# Mutating an antibody Fv against a YlxR domain-containing protein

The target was a YlxR domain-containing protein from Micrococcales.

Target sequence: MDGGDLRAGPVRTCVGCRRRDSQHLLVRVVRSSASSSRLQVDVRHHLPGRGAWLHPEPQCLHRALSRRAFDRAFRAPVDATDVESWIAQHVPGQHQARDDRQPESGSEH

Starting heavy chain (HC) and light chain (LC), each numbered sequentially: VH: EVQLQQSGAELVKPGASVKLSCTASGFTSTSFSIHWVKQRPEKGLEWIGRISKKNGDTKYDPKFQDKATITADTSSNTAYLQLSSLTSEDTAVYYCAGSFLGVIFYWGQGTTLTVSS VL: DIQMTQSPASLSASVGETVTITCRASGNVNRYVAWYQQKQGKSPQLLVYNTNFLADGVPSRFSGSGSGTQYSLKINSLQPEDFGSYYCQHNYSVPVTFGGGTKLEIK

The two are predicted to dock like this:
């Protein structure tokens, strides 16, 4: 699948790079529960609560973390560790059978 | 913004050891790693190895496994490259480089090591 | 170990021209390829990562492409500040390796 018509569907702002893009190119990030500081990726866009949108790429995640963009989006200090892990495992075009696309990083062991 | 500050130039004799340092300032996360890269005059870049901020895990190019030891002090955000049994082949500029999720975004200014009798 | 074979080793071109630098990996690197620019006497700087993602602050005249074992960096409309050395690098497996470099000279 070569991406389809990116002009058709909802458009969201990436909290990392602050650019607008088609929702299909972004991931939704939510709290794990209403009172939790832990964030998770909402792959199917069905979980309740406030969401933030992010390009699932190292540079956009790095920008979001360094600028505390999730803290601003959720109006509280939040923990993005599970989002970091998810992106490390699912970064672009690599969703089949890979355990870690960056094996030489070492931090995953 | 992350900055990587490396220690100053070194002039050492063959057979000695040297320890180079690289201090990160600014944002770092558990996914951050410090790499060491060698560049000899008019030569390309050679990856030596890296150390993970999260757990101190190291990986090396086999070519450097008996030459180089990478360590870190997490309390000071400093990584070290120790080179042993120095020869003229070790004369080079040594870069540290910072990666996030396997992508190197930042480079230090380089440390020149000269091995001369 | 995966080796990156970069070509050409040197290249002369005029301002305004478009050039392409290529890297061939000795095995599939699954698009985990980055490109760096190094100007004389300076540290390398990231241009492109993961094949085609442009790093912050890099002009849009730079672009990357490729898949499998074949990767390219394209520079449209060369500018005087583009001269220097260019390196590809894979980050698919340990050891991480760099290509041999391309020295770009502007006429």
């Amino acid at each position: 699948m070569d991406g389809g018509d990116l002009r058709a569907g909802p458009v969201r702002t990436c909290v990392g790079c602050r650019r607008r893009d088609s929702q299909h190119l972004l991931v939704r990030v939510v709290r794990s529960s209403a009172s939790s500081s832990r964030l998770q990726v909402d792959v199917r866009h069905h979980l309740p609560g406030r969401g933030a949108w992010l390009h699932p790429e190292p540079q956009c995640l790095h920008r979001a973390l360094s600028r505390r963009a999730f803290d601003r989006a959720f109006r509280a200090p939040v923990d993005a560790t599970d989002v970091e892990s998810w992106i490390a495992q699912h970064v672009p075009g690599q969703h089949q059978a890979r355990d870690d696309r960056q094996p030489e990083s070492g931090s995953e062991h | 913004e992350v900055q990587l500050q490396q220690s100053g130039a070194e002039l050492v004799k063959p057979g000695a050891s040297v320890k180079l340092s690289c201090t990160a300032s600014g944002f770092t996360s558990t996914s951050f790693s410090i790499h060491w890269v060698k560049q000899r005059p008019e030569k390309g870049l050679e990856w030596i190895g890296r150390i993970s901020k999260k757990n101190g895990d190291t990986k090396y190019d086999p070519k450097f496994q008996d030459k180089a030891t990478i360590t870190a002090d997490t309390s000071s955000n400093t990584a070290y490259l120790q080179l042993s049994s120095l020869t003229s082949e070790d004369t080079a500029v040594y870069y540290c480089a910072g990666s996030f999720l396997g992508v190197i975004f930042y480079w230090g200014q380089g440390t020149t090591l000269t091995v001369s009798s | 170990d995966i080796q990156m074979t970069q070509s050409p080793a040197s290249l002369s071109a005029s301002v305004g021209e478009t050039v392409t630098i290529t890297c061939r990996a000795s095995g599939n690197v699954n698009r985990y390829v980055a490109w760096y620019q190094q100007k004389q006497g300076k540290s390398p700087q990231l241009l492109v990562y993961n094949t085609n993602f442009l790093a912050d602050g890099v002009p849009s005249r730079f672009s990357g492409s490729g898949s499998g074992t074949q990767y390219s960096l394209k520079i449209n409309s060369l500018q005087p500040e583009d001269f220097g050395s260019y390196y590809c690098q894979h980050n698919y497996s340990v050891p991480v390796t760099f290509g041999g470099g391309t020295k770009l000279e502007i006429k």

The structures and effects on binding described here were computed rather than measured, and each outcome reflects how a structure prediction model judged the interface.

## CDR-H1, CDR-H3 and CDR-L2 along the target helices

The first mutant combined HC S31Y, HC S33R and LC A55I, and was predicted to strengthen binding. HC Ser31 had hydrogen-bonded to target Glu84, whereas the tyrosine lay across target Glu84, Ser85, Ala88 and Arg101. HC Arg33 only grazed target Asp99 and Asp100, and LC Ile55, like the alanine, hardly reached target Gln59. The pose shifted, with LC Asp56 gaining a salt bridge to target Arg19 and LC Tyr49 losing a hydrogen bond to target Glu57. The ring's broad surface plausibly helped, although the mutations were not separated here. All three were carried forward.

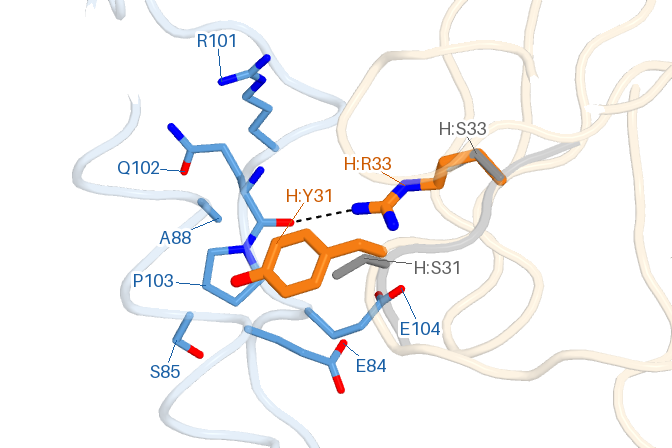
HC S31Y and S33R near target Glu84, Ser85, Ala88 and Arg101, with the old binder laid onto the new pose, old side chains gray, new ones orange and target residues blue. These views use one predicted model apiece and draw its polar contacts as dashes; the description keeps to bonds found in a majority of the models.

HC F105I alone was predicted to weaken binding greatly. The phenylalanine had rested against target Pro58 and Gln59, and with isoleucine the complex could not be modelled with confidence. Aromatic rings stack well on proline, and a shorter, branched side chain probably could not replace that flat face.

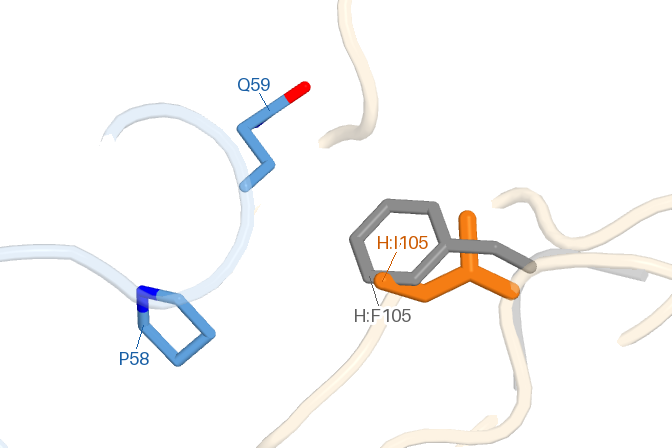
HC F105I beside target Pro58 and Gln59.

Predicted binding also fell sharply with HC V103A, LC F53D and LC I55N. HC Val103 had contacted target Pro58, and LC Phe53 had leaned on target Glu57. No reliable pose emerged, but either the loss of nonpolar surface or a carboxylate placed near that glutamate could have been responsible.

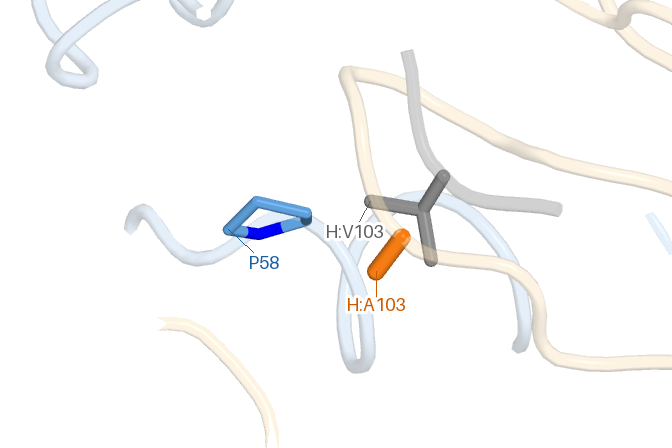
HC V103A beside target Pro58.

Together, HC T30I, Y31R and R33K left predicted binding about the same. HC Arg31 gave up the tyrosine's contacts with target Ala88 and Arg101 but formed a salt bridge to target Glu84 and a hydrogen bond to Ser85. HC Lys33 paired with target Asp99, while HC Ile30 lost the threonine's faint contact with target Glu84. Charge pairing may have offset the lost packing. The first mutant remained the best design so far.

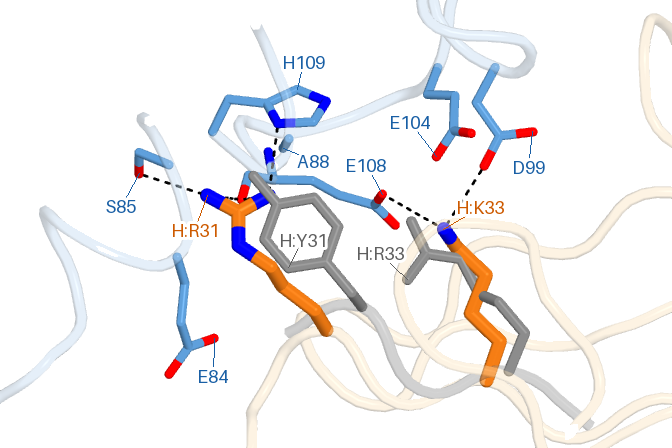
HC Y31R and R33K with target Glu84, Ser85, Ala88 and Asp99.

The combination of HC T28I, HC R33K and the reversion LC I55A was predicted to weaken binding. HC position 28 had no steady contact either way, and LC position 55 stayed at the edge of target Gln59. HC Lys33 gained a salt bridge to target Asp100, but LC Asp56 lost its bridge to target Arg19, and HC Phe27 left target His62. These indirect losses may have mattered, though no single mutation could be blamed.

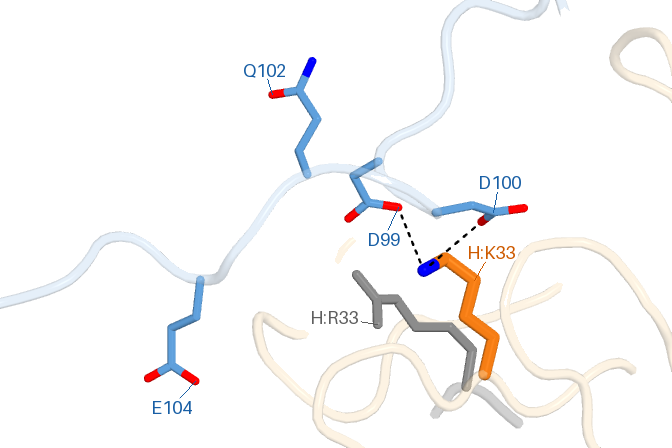
HC R33K among target Asp99, Asp100, Gln102 and Glu104.

A mutant carrying HC L101E, HC Y106S and LC L54T was predicted to bind far more weakly, and its placement was uncertain. HC Leu101 had touched target Pro58 and Ala88, a nonpolar setting that would poorly accommodate a charge. HC Tyr106 had both packed against and hydrogen-bonded to target His62, probably beyond a serine's reach. LC Leu54, which merely brushed target Gln59, seemed to have less to lose.

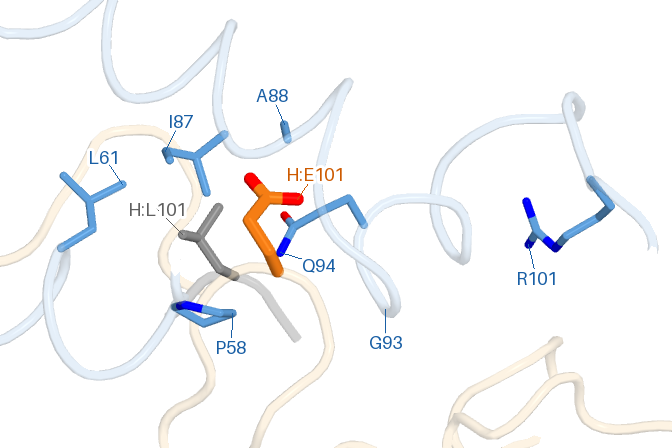
HC L101E with target Pro58, Leu61, Ile87 and Ala88.

HC F27I, R33S and F105W together weakened predicted binding. HC Phe27 had covered target His62, Leu65 and Ser66, and in the shifted pose the isoleucine held none of them. HC Trp105 kept target Pro58 and Gln59 and added His62, while HC Ser33 hydrogen-bonded to target Asp100. Uncovering that stretch of helix may have outweighed these gains.

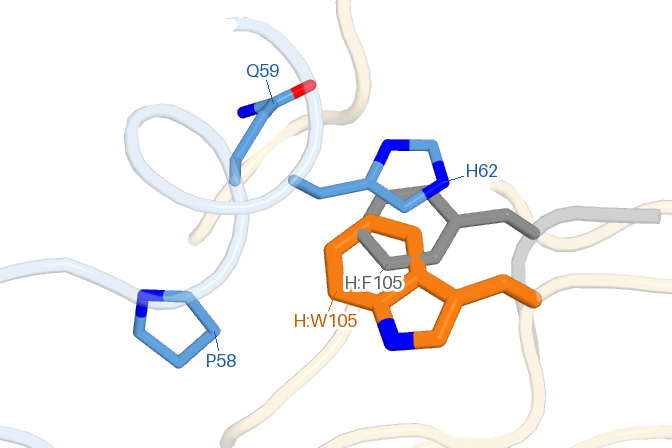
HC F105W against target Pro58, Gln59 and His62.

## The light-chain loops and the centre of CDR-H3

The single mutation LC Y32Q was predicted to strengthen binding. The tyrosine had hydrogen-bonded to the backbone of target Gly93 and Gln94 and packed against Gly93 and Arg98. Glutamine kept only the interactions with target Gly93, so the contacts did not explain the gain, although a flexible amide may suit this loop better than a bulky ring. The mutation joined the best design so far.

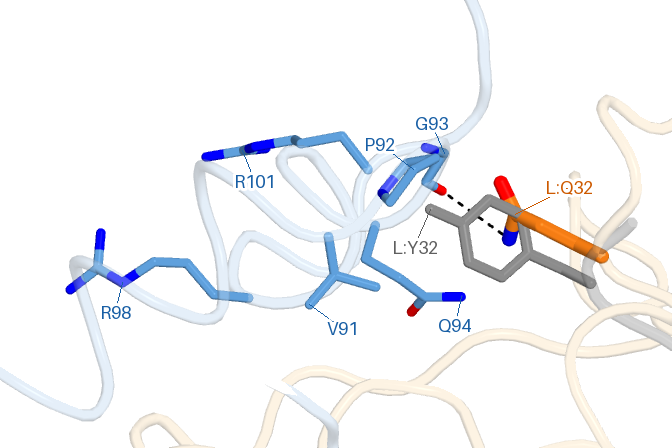
LC Y32Q near target Gly93, Gln94, Arg98 and Arg101.

Combining HC F100Q, HC F105W and LC N50G was predicted to weaken binding severely. HC Phe100 had sat on target Leu61, His62 and Leu65, a largely hydrophobic helix face that glutamine only skimmed. LC Gly50 lost the asparagine's hydrogen bond to target Gln94. The pose moved, and added packing by HC Trp105 and HC Leu101 apparently did not compensate.

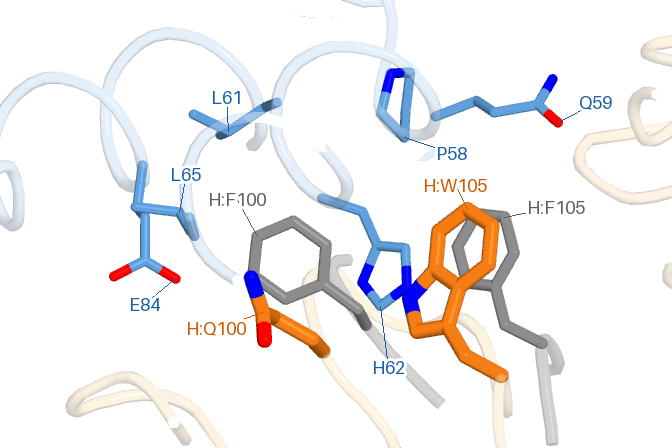
HC F100Q and F105W with target Pro58, Gln59, Leu61, His62 and Leu65.

HC R50H, HC F100S and LC L54Q likewise gave a large predicted loss of binding. Contacts changed little at HC position 50 and LC position 54, but HC Ser100 left the leucine patch and only grazed target Pro58 as the pose shifted. Neither this mutant nor the previous one isolated HC position 100, yet both suggested that it needed a large nonpolar side chain.

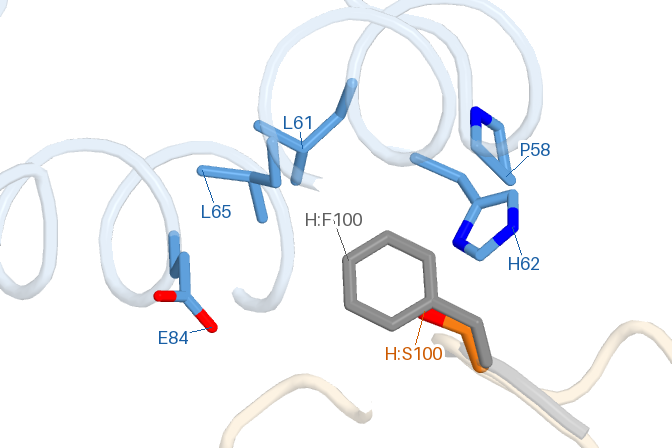
HC F100S with target Pro58, Leu61, His62 and Leu65.

LC N91Q made no appreciable difference to predicted binding and was not kept. The asparagine had no steady partner, and the longer amide only just reached target Ala97, as might be expected at a peripheral position. Elsewhere, HC Tyr31 lost its hydrogen bond to target Ser85 at no evident cost.

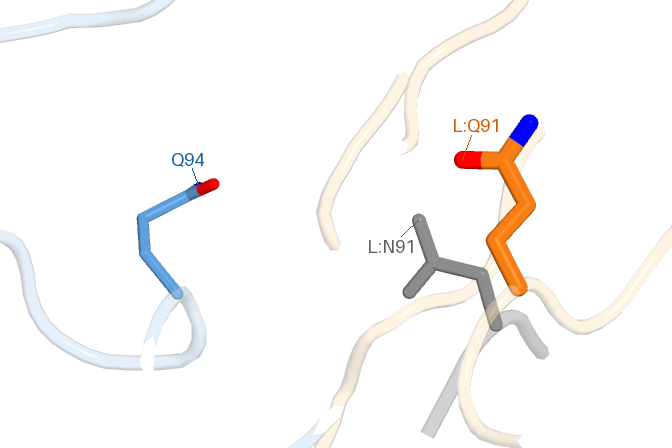
LC N91Q near target Gln94.

## The target's C-terminal stretch and the surrounding rim

With HC Y31K, R33E and S52G, binding was predicted to weaken. HC Lys31 retained target Glu84 but lost the tyrosine's contacts with Ser85 and Ala88. HC Arg33 had by now formed a salt bridge with target Asp100, whereas glutamate found no partner and was probably repelled by this acidic stretch. HC Gly52 made no steady contact, and in the altered pose HC Val103 came off target Pro58.

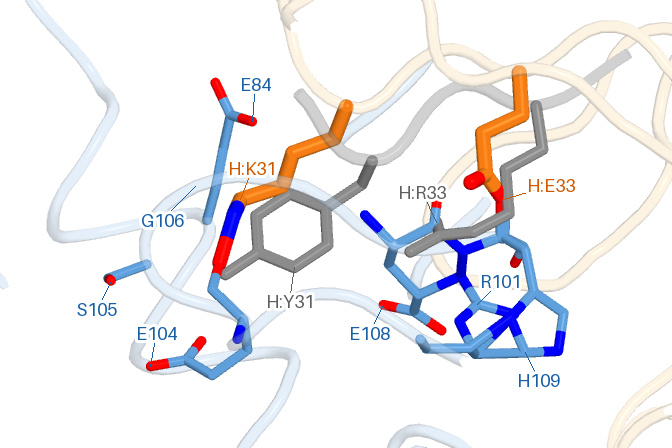
HC Y31K and R33E with target Glu84, Arg101 and Glu104.

HC S52G, this time with HC V103I and LC Y92F, was predicted to strengthen binding. HC Ile103 stayed on target Pro58, LC Phe92 reached target Gln96 where the tyrosine had made no steady contact, and HC Gly52 lightly touched target Glu104. Meanwhile HC Thr30 gained packing on target Pro103 and a backbone-to-backbone hydrogen bond with Glu104, and HC Tyr31 picked up target Arg101. Removing the serine side chain may have let the target's tail approach, but the credit could not be divided. All three mutations were carried forward.

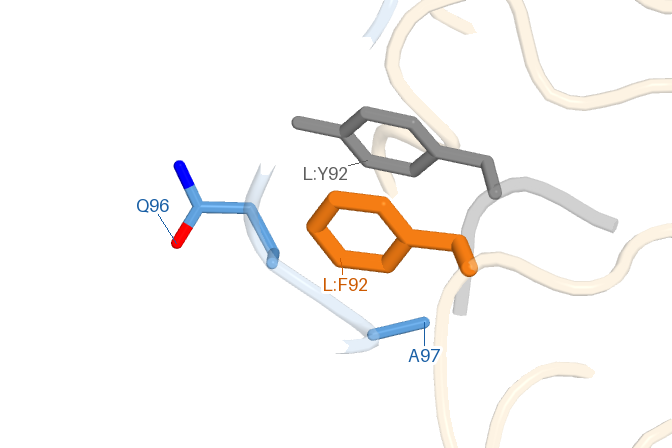
LC Y92F beside target Gln96 and Ala97.

Predicted binding was essentially unchanged by LC D56S. Serine preserved the backbone hydrogen bond to target Gln59 but lost the salt bridge to Arg63. That ion pair apparently contributed little, as is common when water competes for the charges. The aspartate stayed.

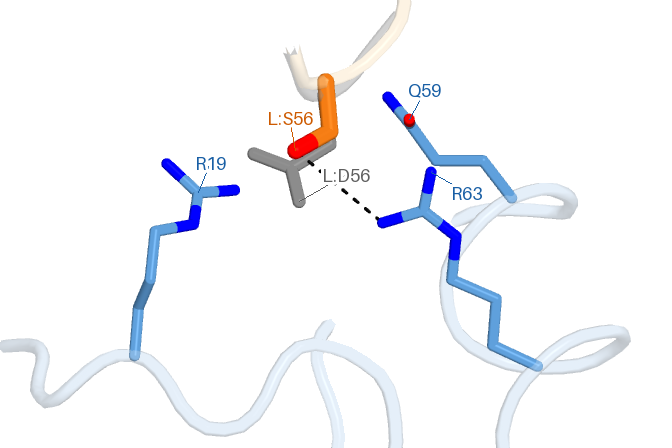
LC D56S with target Arg19, Gln59 and Arg63.

HC K53R, HC L101Y and LC S93D were together predicted to weaken binding. HC Arg53 kept the backbone hydrogen bond to target Glu104, and LC Asp93 scarcely met target Arg98. HC Tyr101 retained the leucine's contacts, adding target Val91 and a hydrogen bond to Glu84. However, neighbouring HC Phe100 lost target Leu61 and Leu65, so the larger side chain may have made its contacts at the expense of more valuable ones.

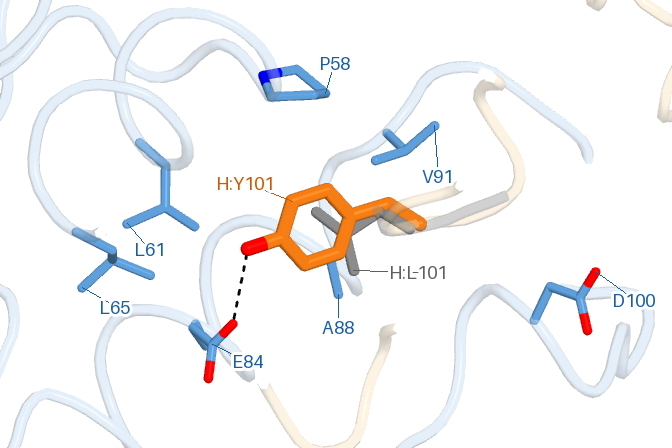
HC L101Y among target Pro58, Leu61, Leu65, Glu84, Ala88 and Val91.

On its own, HC Y31T weakened predicted binding. The tyrosine had spanned from target Glu84, Ser85 and Ala88 to Arg101, Gln102 and Pro103, whereas threonine engaged only Glu84. The pose shifted, and HC Thr30 and HC Arg33 lost hydrogen bonds to the tail's backbone. This suggested that the ring helped hold helix and tail together against the antibody.

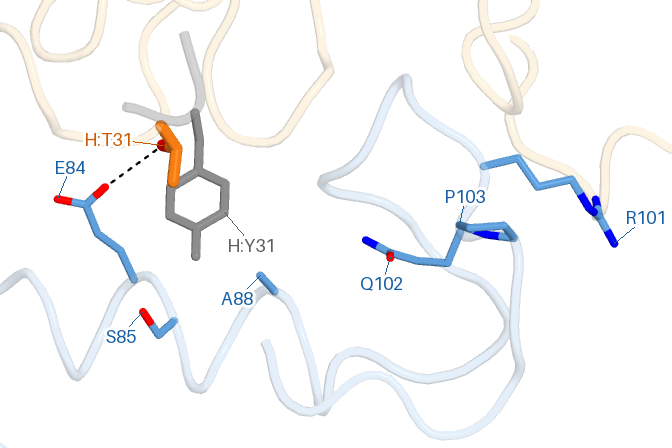
HC Y31T with target Glu84, Ser85, Ala88, Arg101, Gln102 and Pro103.

LC F53Y was predicted to be roughly neutral for binding and was not adopted. The ring remained against target Glu57 but no longer packed on Pro92, and the added hydroxyl made no hydrogen bond to the target.

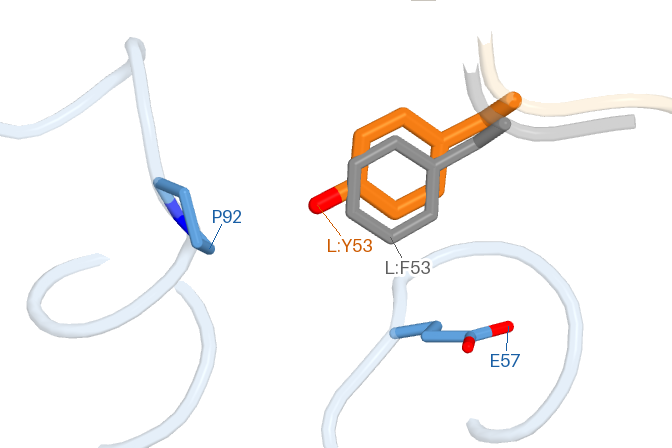
LC F53Y beside target Glu57 and Pro92.

HC K54I also left predicted binding about where it was, so the lysine was retained. The hydrogen bond to target Glu104 came from the binder's backbone and survived the mutation. Isoleucine added some packing against that glutamate, with no clear benefit.

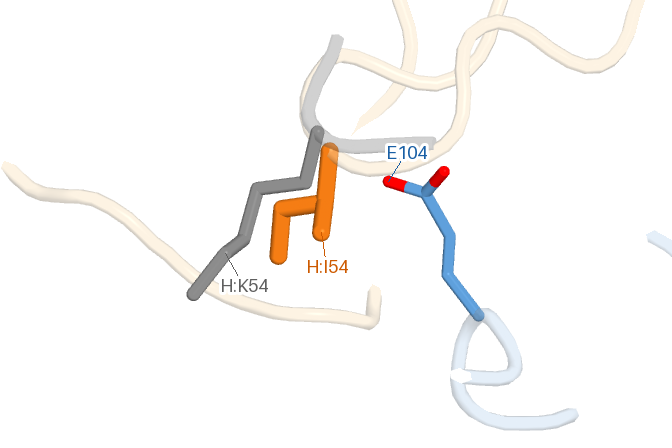
HC K54I beside target Glu104.

## The whole interface

The best design overall carried HC S31Y, S33R, S52G and V103I with LC Y32Q, A55I and Y92F. It was predicted to bind far better than the starting antibody, although its interface was modelled with only moderate confidence.

Final sequences: VH: EVQLQQSGAELVKPGASVKLSCTASGFTSTYFRIHWVKQRPEKGLEWIGRIGKKNGDTKYDPKFQDKATITADTSSNTAYLQLSSLTSEDTAVYYCAGSFLGIIFYWGQGTTLTVSS VL: DIQMTQSPASLSASVGETVTITCRASGNVNRQVAWYQQKQGKSPQLLVYNTNFLIDGVPSRFSGSGSGTQYSLKINSLQPEDFGSYYCQHNFSVPVTFGGGTKLEIK

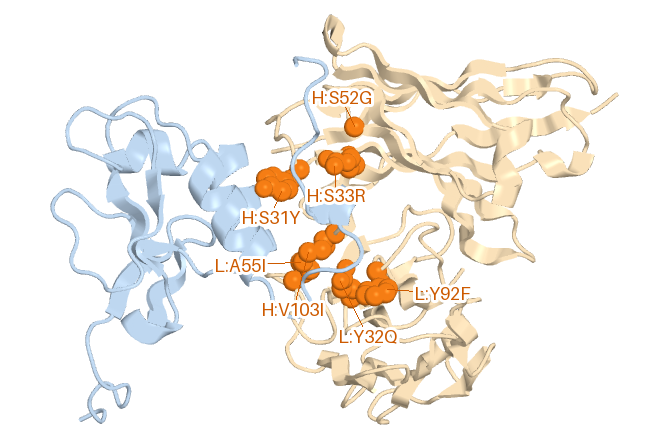
The final complex, with the target pale blue, the binder pale orange and side chains that differ from the start shown as orange spheres.

The predictions favored an aromatic and hydrophobic surface over the target helix from Pro58 to Ser66. HC Phe100 and HC Phe27 covered the area around target Leu65, and HC Tyr106 met target His62. HC Phe105, HC Leu101 and valine or isoleucine at HC position 103 surrounded target Pro58. Of these, only HC Phe105 was tested by a single mutation.

Toward target Glu84 and the acidic tail, they favored a long side chain able to make several contacts at HC position 31: tyrosine, though arginine held level in one combination. A positive residue at HC position 33 also appeared suitable. On the light chain, glutamine was preferred to tyrosine at position 32, either ring served at 53, and positions 56 and 91 tolerated the changes tried.

The predictions argued against polar or charged replacements in the CDR-H3 core, removing its rings, and placing acidic residues opposite target Glu57 or Asp100. Extra contacts did not pay when they came with a loss of packing on the target's leucine patch.